Nanobody changes against a Flavobacterium secretion sorting domain

The binder covered a face of short strands and an adjoining loop on a secretion system C-terminal sorting domain-containing protein from Flavobacterium sp. This surface mixes aromatic and aliphatic side chains with polar amides. All structures and binding effects here were computed from models, and none was measured.

Target: MDGISYYPNPVKEELHLTWNLVANKLVKSIYLHDLNGRVLKTYSNLEHTSSYKISFFDYPQGTYLVVVQYNTNEQKTIKIVKK

Starting nanobody: QVQLVESGGGLVQAGGSLRLSCAASGSIDGIVRSGWYRQAPGKQRELVAAIIGEDFIIYADSVKGRFTLSRDNAKNTVYLQMNSLKPEDTAVYYCNVFNGGNYWGQGTQVTVSS

Folding the sequences together gives this model.
């Protein structure tokens, strides 16, 4: 179980996230945060998916936190650098 | 339904310490961000410290090295240890929990005298 794959990091325009669909552990939501703790974007209703693209085009250079939340409420936090 | 209850605020001399606590009255599932904000009179509410995801902690630059955020998941409680307090830390401190929806406490006053 490799969990969440993501590329590119650093990102210029689009971050691609991919994961395996596992019947009892589905990605439910993704939350994009800046380092001031603000939630910049929420992506929800992802239970039928195995991938998602996040546009970083409009965000300034810096470090961001992507929190992936499963339907079990388990979480994985990914640090992403925007160039 | 679920309420956040802050405690530990008060009046303290500059250089002193306070420990704020925030306890949830019930279970909040799927917490993504929890922490503390503050608002001084005439100013906008600003982040003090937050835990994002499982264990990534951020602090406002003005409090780094002086404040420590921690969480006790068994007690559904978040703590803010505030050391080396300054008059500019005077504000109402609000507990915040985000799980896709926002939960806010009523706030606790911290007053730091010179």
């Amino acid at each position: 179980m490799d969990g969440i794959s993501y590329y590119p990091n650093p990102v210029k325009e689009e971050l691609h996230l991919t994961w395996n669909l596992v019947a009892n552990k589905l990605v439910k939501s993704i939350y994009l945060h800046d380092l001031n703790g603000r939630v910049l974007k929420t992506y929800s209703n992802l239970e039928h998916t195995s991938s998602y693209k996040i546009s970083f085009f409009d965000y300034p250079q810096g470090t961001y936190l992507v929190v992936v939340q499963y339907n079990t409420n388990e979480q994985k936090t990914i640090k992403i650098v925007k160039k | 339904q679920v309420q956040l209850v802050e405690s530990g605020g008060g009046l303290v001399q500059a250089g002193g310490s306070l420990r704020l606590s925030c306890a949830a009255s019930g279970s909040i599932d799927g917490i993504v961000r929890s922490g503390w904000y503050r608002q001084a009179p005439g100013k906008q509410r600003e982040l003090v410290a937050a835990i994002i995801g499982e264990d990534f902690i951020i602090y406002a630059d003005s409090v780094k090295g002086r404040f420590t955020l921690s969480r006790d998941n068994a007690k559904n409680t978040v703590y803010l240890q505030m050391n080396s307090l300054k008059p500019e830390d005077t504000a109402v401190y609000y507990c915040n929990v985000f799980n896709g929806g926002n939960y806010w406490g009523q706030g606790t006053q911290v007053t730091v005298s010179s």

Numbering runs sequentially along each chain, not by an antibody scheme. In the binder's CDR1, the backbones of G30 and I31 hydrogen-bonded to target Q69 and Q75, V32 rested on target Y31 and V67, and R33 bonded to the backbone of target G37. In CDR2, I52, F56 and I58 covered target H33, L35, N36 and L65. Framework L47 met target N36, and F98 in CDR3 lay against target Y31 and V39. Each round changed the baseline, meaning the best design so far.

Round 1. R33Y in CDR1 and E54S in CDR2 were predicted to diminish binding. The tyrosine lay against target H33 and G37 but lacked the arginine's hydrogen bond to the G37 backbone. Serine, like the glutamate before it, only grazed target Q75 and T77. The lost bond was the likelier cause, and the baseline stayed.

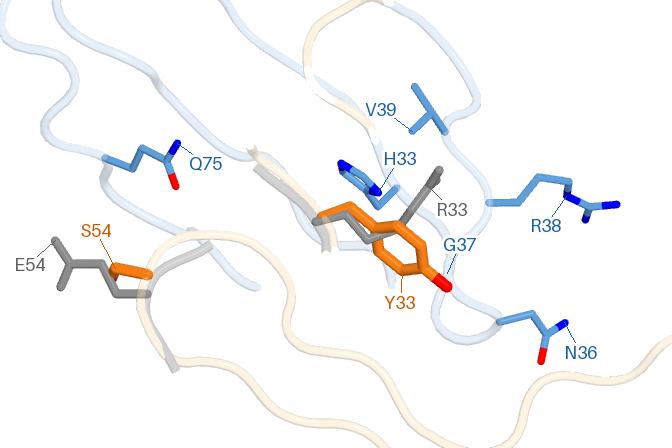
R33Y and E54S near target H33, G37 and Q75, with old side chains in gray, new ones in orange and target residues in blue. Throughout, dashed lines are the polar contacts of just the one model drawn; the text counts only contacts that most of the models share.

Round 2. I52L and I58F, both in CDR2, were predicted to be severely damaging. Binder I52 had rested on target H33 and L65, and I58 on target L35 and N36, but the variant could not be placed reliably. Both changes kept hydrophobic character, so altered branching or added bulk may have spoiled the fit.

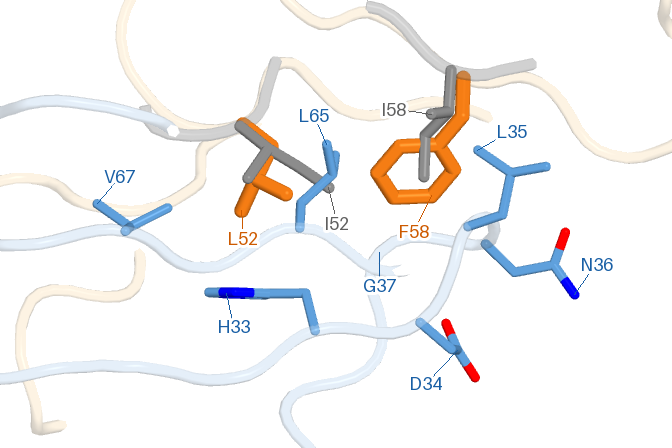
I52L and I58F beside target H33, L35, N36 and L65.

Round 3. With E54D and F56V in CDR2, the modelled interaction got stronger. The shorter aspartate hydrogen-bonded to target Q75, which the glutamate had hardly reached. Valine kept the phenylalanine's contact with target L65 and exchanged L35 for T77. Compact side chains seemed to suit these strands, though neither change was tested alone. Both entered the baseline.

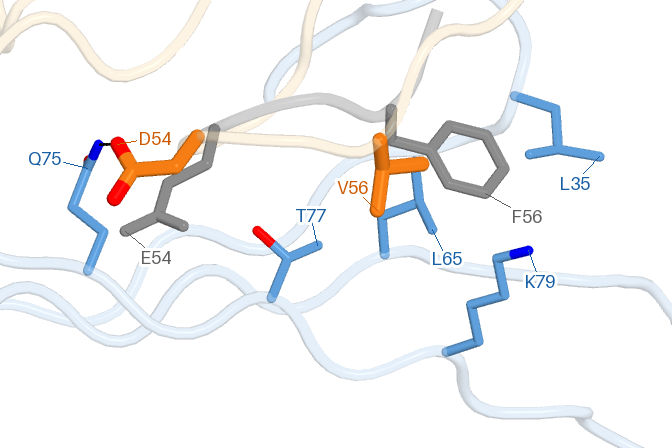
E54D and F56V with target L35, L65, Q75 and T77.

Round 4. I52V in CDR2 and N99K in CDR3 were predicted to be tolerated, with no clear gain. Valine still covered target H33 and L65 and added a backbone hydrogen bond to T77, while binder D54 settled against target Q75 and bonded to its backbone. The lysine made no lasting contact where asparagine had brushed target Y31. The added contacts brought no net benefit, and neither change was kept.

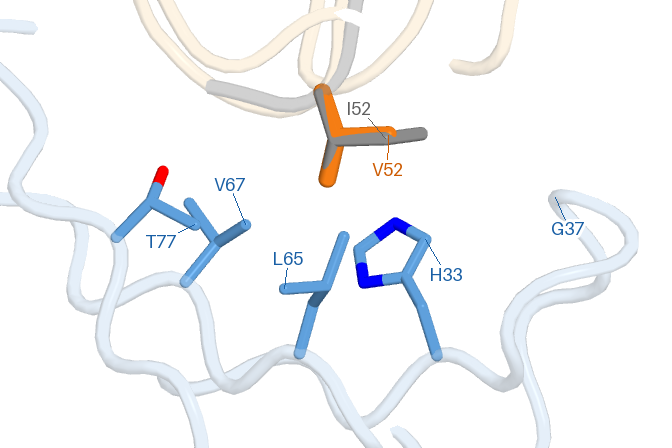
I52V among target H33, L65 and T77.

Round 5. D29E and G30D in CDR1, with G53I in CDR2, were computed to be strongly unfavorable. No dependable binding arrangement emerged. Binder D29 had skimmed target N73, G30 had bonded to target Q69, and G53 had sat near target V67, Q75 and T77. Glycine fits tight spaces and unusual backbone angles, so losing either one could have distorted a loop.

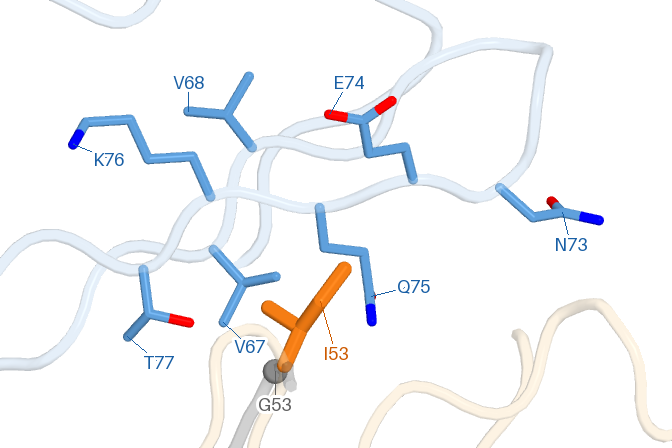
G53I laid onto the baseline pose, near target V67, Q75 and T77.

Round 6. G30E in CDR1 and D54K in CDR2 were predicted to destabilize the complex greatly. The glutamate formed a salt bridge with target K28, but the backbone bond to target Q69 disappeared. The lysine lost the aspartate's bond to target Q75 and only skirted Q75 and T77. An exposed ion pair apparently could not make up for what was lost.

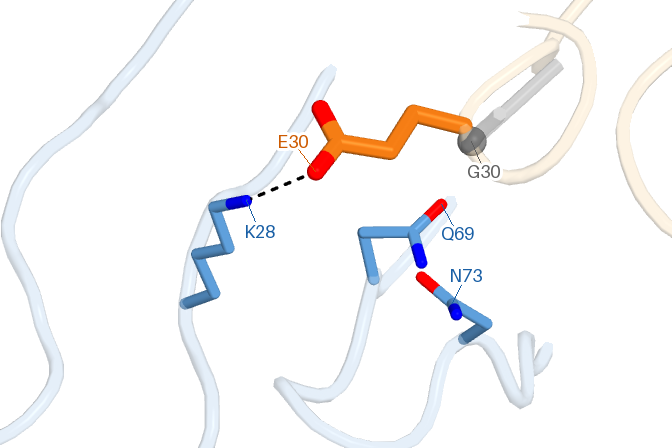
G30E with target K28, Q69 and N73.

Round 7. I52T and I58N in CDR2 were predicted to diminish binding sharply, and the model gave no trustworthy pose. The isoleucines had covered target H33, L65 and L35. Threonine is close to valine in shape, yet valine had been tolerated at position 52. That suggested a cost for putting polar groups on this largely nonpolar patch, though I58N alone could have been responsible.

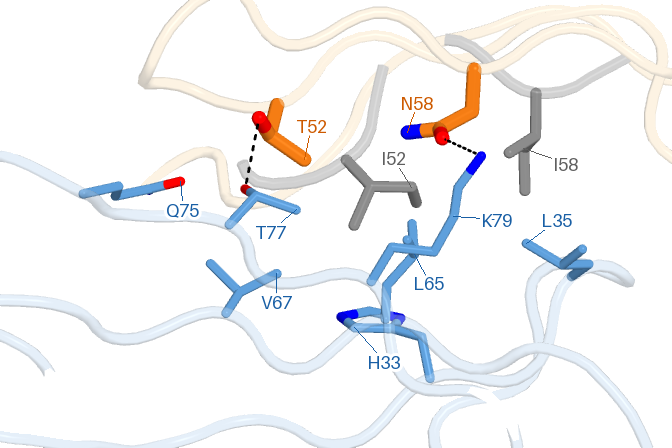
I52T and I58N near target H33, L35 and L65.

Round 8. I52V and D54G in CDR2 were computed to be roughly neutral. Valine again held target H33 and L65. Glycine gave up the hydrogen bond to target Q75, while the binder's framework Y37 gained one to the backbone of target G37. The aspartate therefore appeared dispensable in this setting, perhaps because the new bond compensated. The baseline was unchanged.

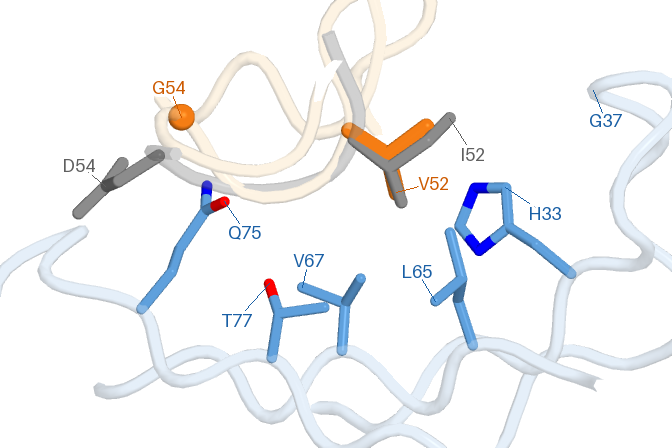
I52V and D54G with target H33, L65 and Q75.

Round 9. G30N and V32I in CDR1, together with I52V in CDR2, made the modelled interaction weaker. Asparagine lost the backbone bond to target Q69 and made only glancing contacts. Isoleucine at position 32 kept target Y31 but lost V67, and binder D54 no longer bonded to target Q75. V52 retained its usual partners and had been tolerated before, so the larger CDR1 residues were the likelier cause.

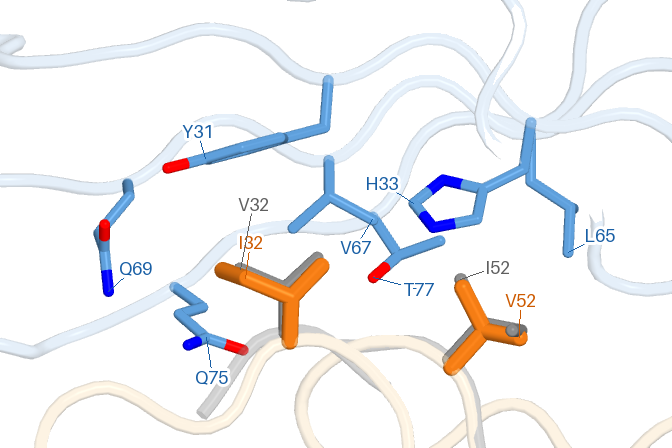
V32I and I52V beside target Y31, H33, L65 and V67.

Round 10. D29P in CDR1, I52V in CDR2 and F98Y in CDR3 were predicted to be advantageous. Proline grazed target N73 as aspartate had, and tyrosine covered target Y31 and V39 as phenylalanine had. V52 kept target H33 and L65 and added the backbone bond to T77, and binder Y37 bonded to target G37. Both bonds had appeared separately in neutral rounds, so they may not explain the gain; proline might also have stiffened CDR1. All three changes joined the baseline.

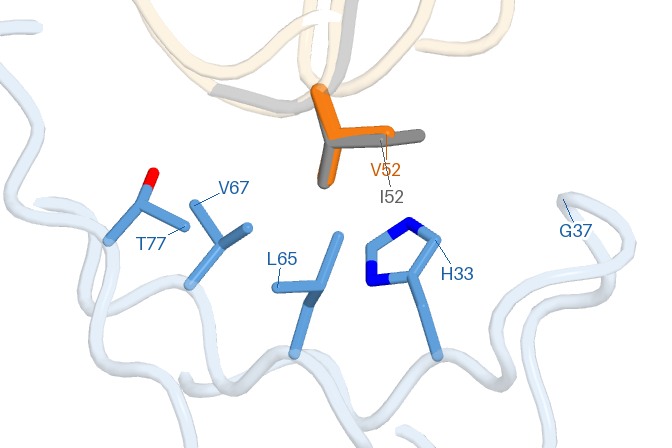
I52V with target H33, G37, L65 and T77.

Round 11. D54R in CDR2 and Y98F in CDR3 were computed to be highly unfavorable. Arginine lost the hydrogen bond to target Q75, while phenylalanine kept the contacts with target Y31 and V39. Since glycine had been tolerated at position 54, the missing bond seemed an incomplete explanation. As in round 6, a long, positive side chain may have suited this site poorly.

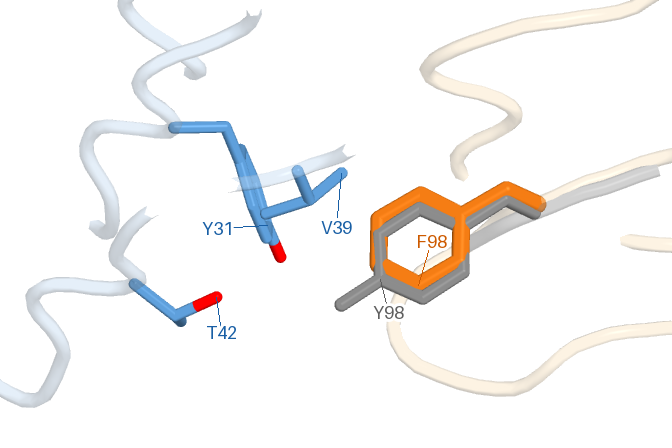
Y98F next to target Y31, V39 and T42.

Round 12. G30D and R33Y in CDR1 were predicted to be very damaging, and the binder found no convincing position. The replaced residues had supplied hydrogen bonds to target Q69 and the backbone of target G37. Each change had appeared in an earlier losing round, and together they plausibly loosened CDR1 on both sides of the site.

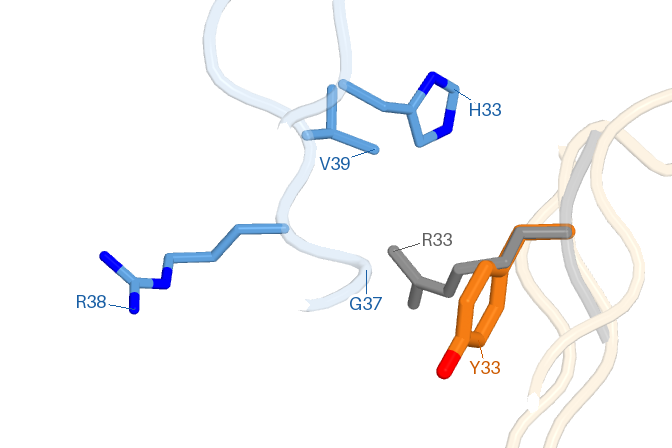
R33Y laid onto the baseline pose, near target H33, G37 and V39.

Round 13. G53Q and D54N in CDR2 were predicted to destabilize the complex severely. The pose was too uncertain to yield contacts. Asparagine resembles aspartate in size and could in principle still have bonded to target Q75. Glutamine, however, added bulk where glycine had sat near target V67, Q75 and T77, making crowding the more plausible reason.

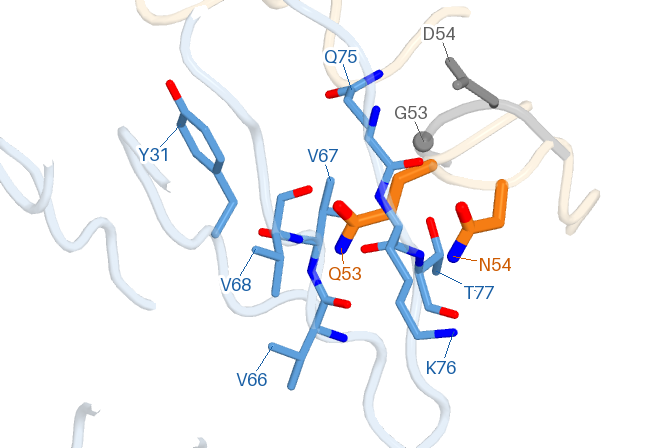
G53Q and D54N laid onto the baseline pose, near target V67, Q75 and T77.

Round 14. V56F in CDR2, with Y98F and G101R in CDR3, was predicted to diminish binding. F56 kept target L65 and T77 and also reached K79. F98 held the same partners as the tyrosine, and position 101 stayed clear of the target. The contacts did not explain the loss, although it agreed with round 3 in favoring valine at position 56.

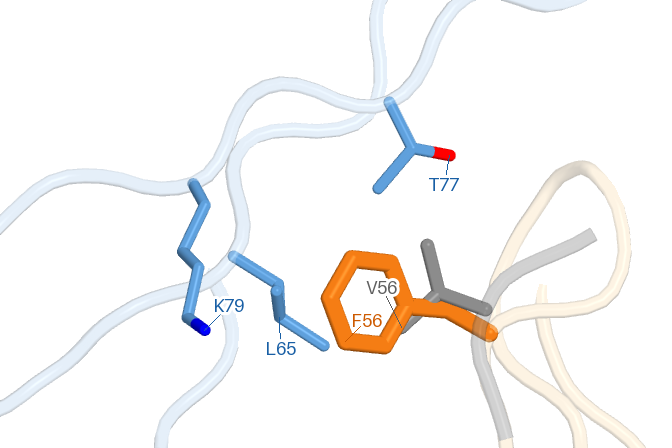
V56F against target L65, T77 and K79.

Round 15. With R33G in CDR1 and Y98F in CDR3, the modelled interaction got much weaker. Glycine lost both the arginine's hydrogen bond and its packing against target G37, whereas F98 still covered target Y31 and V39. The loss of the arginine probably dominated. However, every return to F98 came in a losing round, so the tyrosine's hydroxyl may also have mattered.

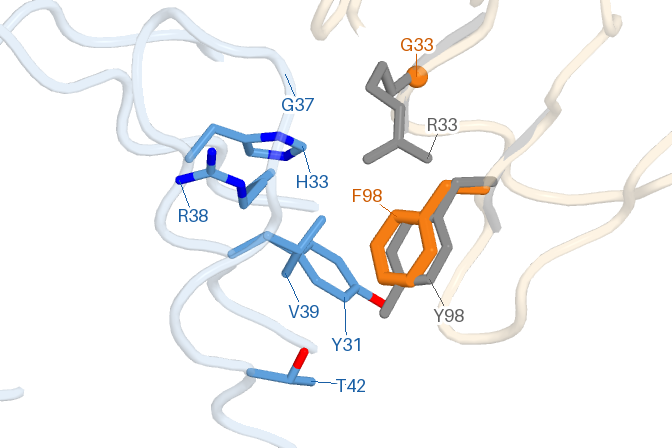
R33G and Y98F with target Y31, H33, G37 and V39.

Round 16. G30N and V32H in CDR1, with Y98L in CDR3, were computed to be deeply unfavorable, leaving no reliable pose. Binder V32 and Y98 had shared target Y31, also touching target V67 and V39 respectively. A polar ring at 32 and the loss of the ring at 98 may have broken up this cluster, while G30N again put the bond to target Q69 at risk.

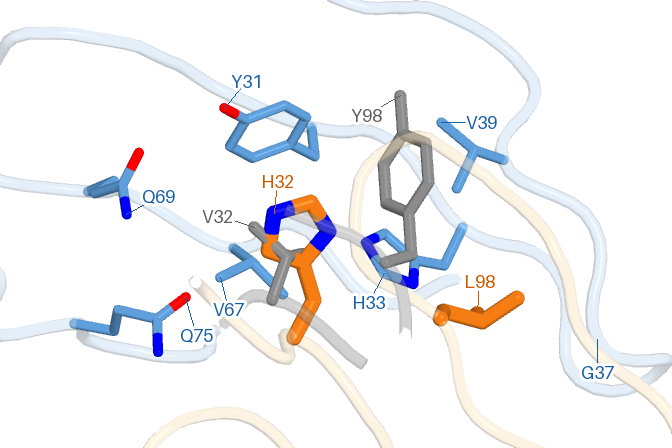
V32H and Y98L laid onto the baseline pose, near target Y31, V39 and V67.

Round 17. N99K and N102E in CDR3 were predicted to boost binding greatly. Neither new residue touched the target steadily, and N99 had only brushed target Y31. Elsewhere, binder R33 shifted its packing from target G37 to H33 and gained a hydrogen bond there, while binder Y37 closed against target G37. The opposite charges might have organized CDR3, but the contacts did not establish this. N99K had brought no gain in round 4, which pointed to N102E or the pairing. Both were kept.

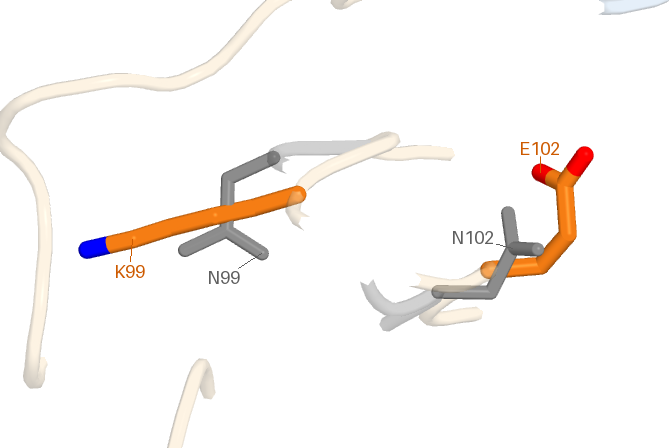
N99K and N102E, with no target residue close enough to be drawn.

The round 17 design was the best overall, with a confidently modelled interface and much stronger predicted binding than the start. It carried D29P, I52V, E54D, F56V, F98Y, N99K and N102E.

Final nanobody: QVQLVESGGGLVQAGGSLRLSCAASGSIPGIVRSGWYRQAPGKQRELVAAIVGDDVIIYADSVKGRFTLSRDNAKNTVYLQMNSLKPEDTAVYYCNVYKGGEYWGQGTQVTVSS

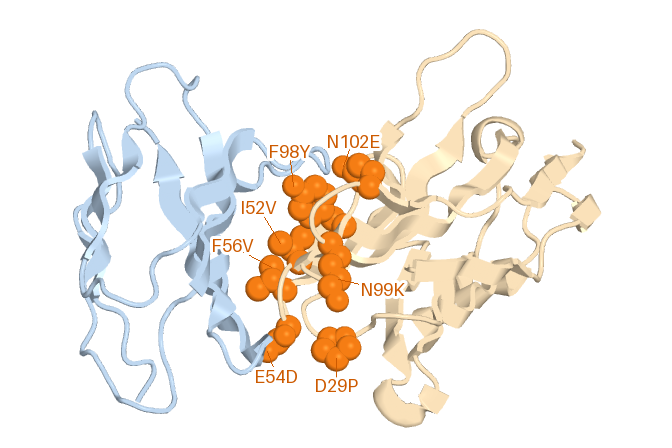
The final complex, with the target in pale blue, the binder in pale orange and side chains that differ from the start as orange spheres.

For this target, the predictions favor compact nonpolar side chains over the strands and loop: binder V32 on target Y31 and V67, V52 on target H33 and L65, V56 on target L65 and T77, and I58 on target L35. They favor an aromatic residue, preferably tyrosine, at binder position 98 against target Y31 and V39. Around this core, they favor R33 and Y37 for bonding to the backbone of target G37, glycine at 30 and 53, and a short residue at 54, where aspartate can bond to target Q75. The K99 and E102 pair is worth keeping despite its lack of direct contact.

The predictions argue against side chains at binder positions 30 and 53, replacing R33, long positive residues at 54, and bulkier or polar residues at 32, 52 and 58. Because changes always came in groups, these preferences are inferences, firmest where several rounds agreed.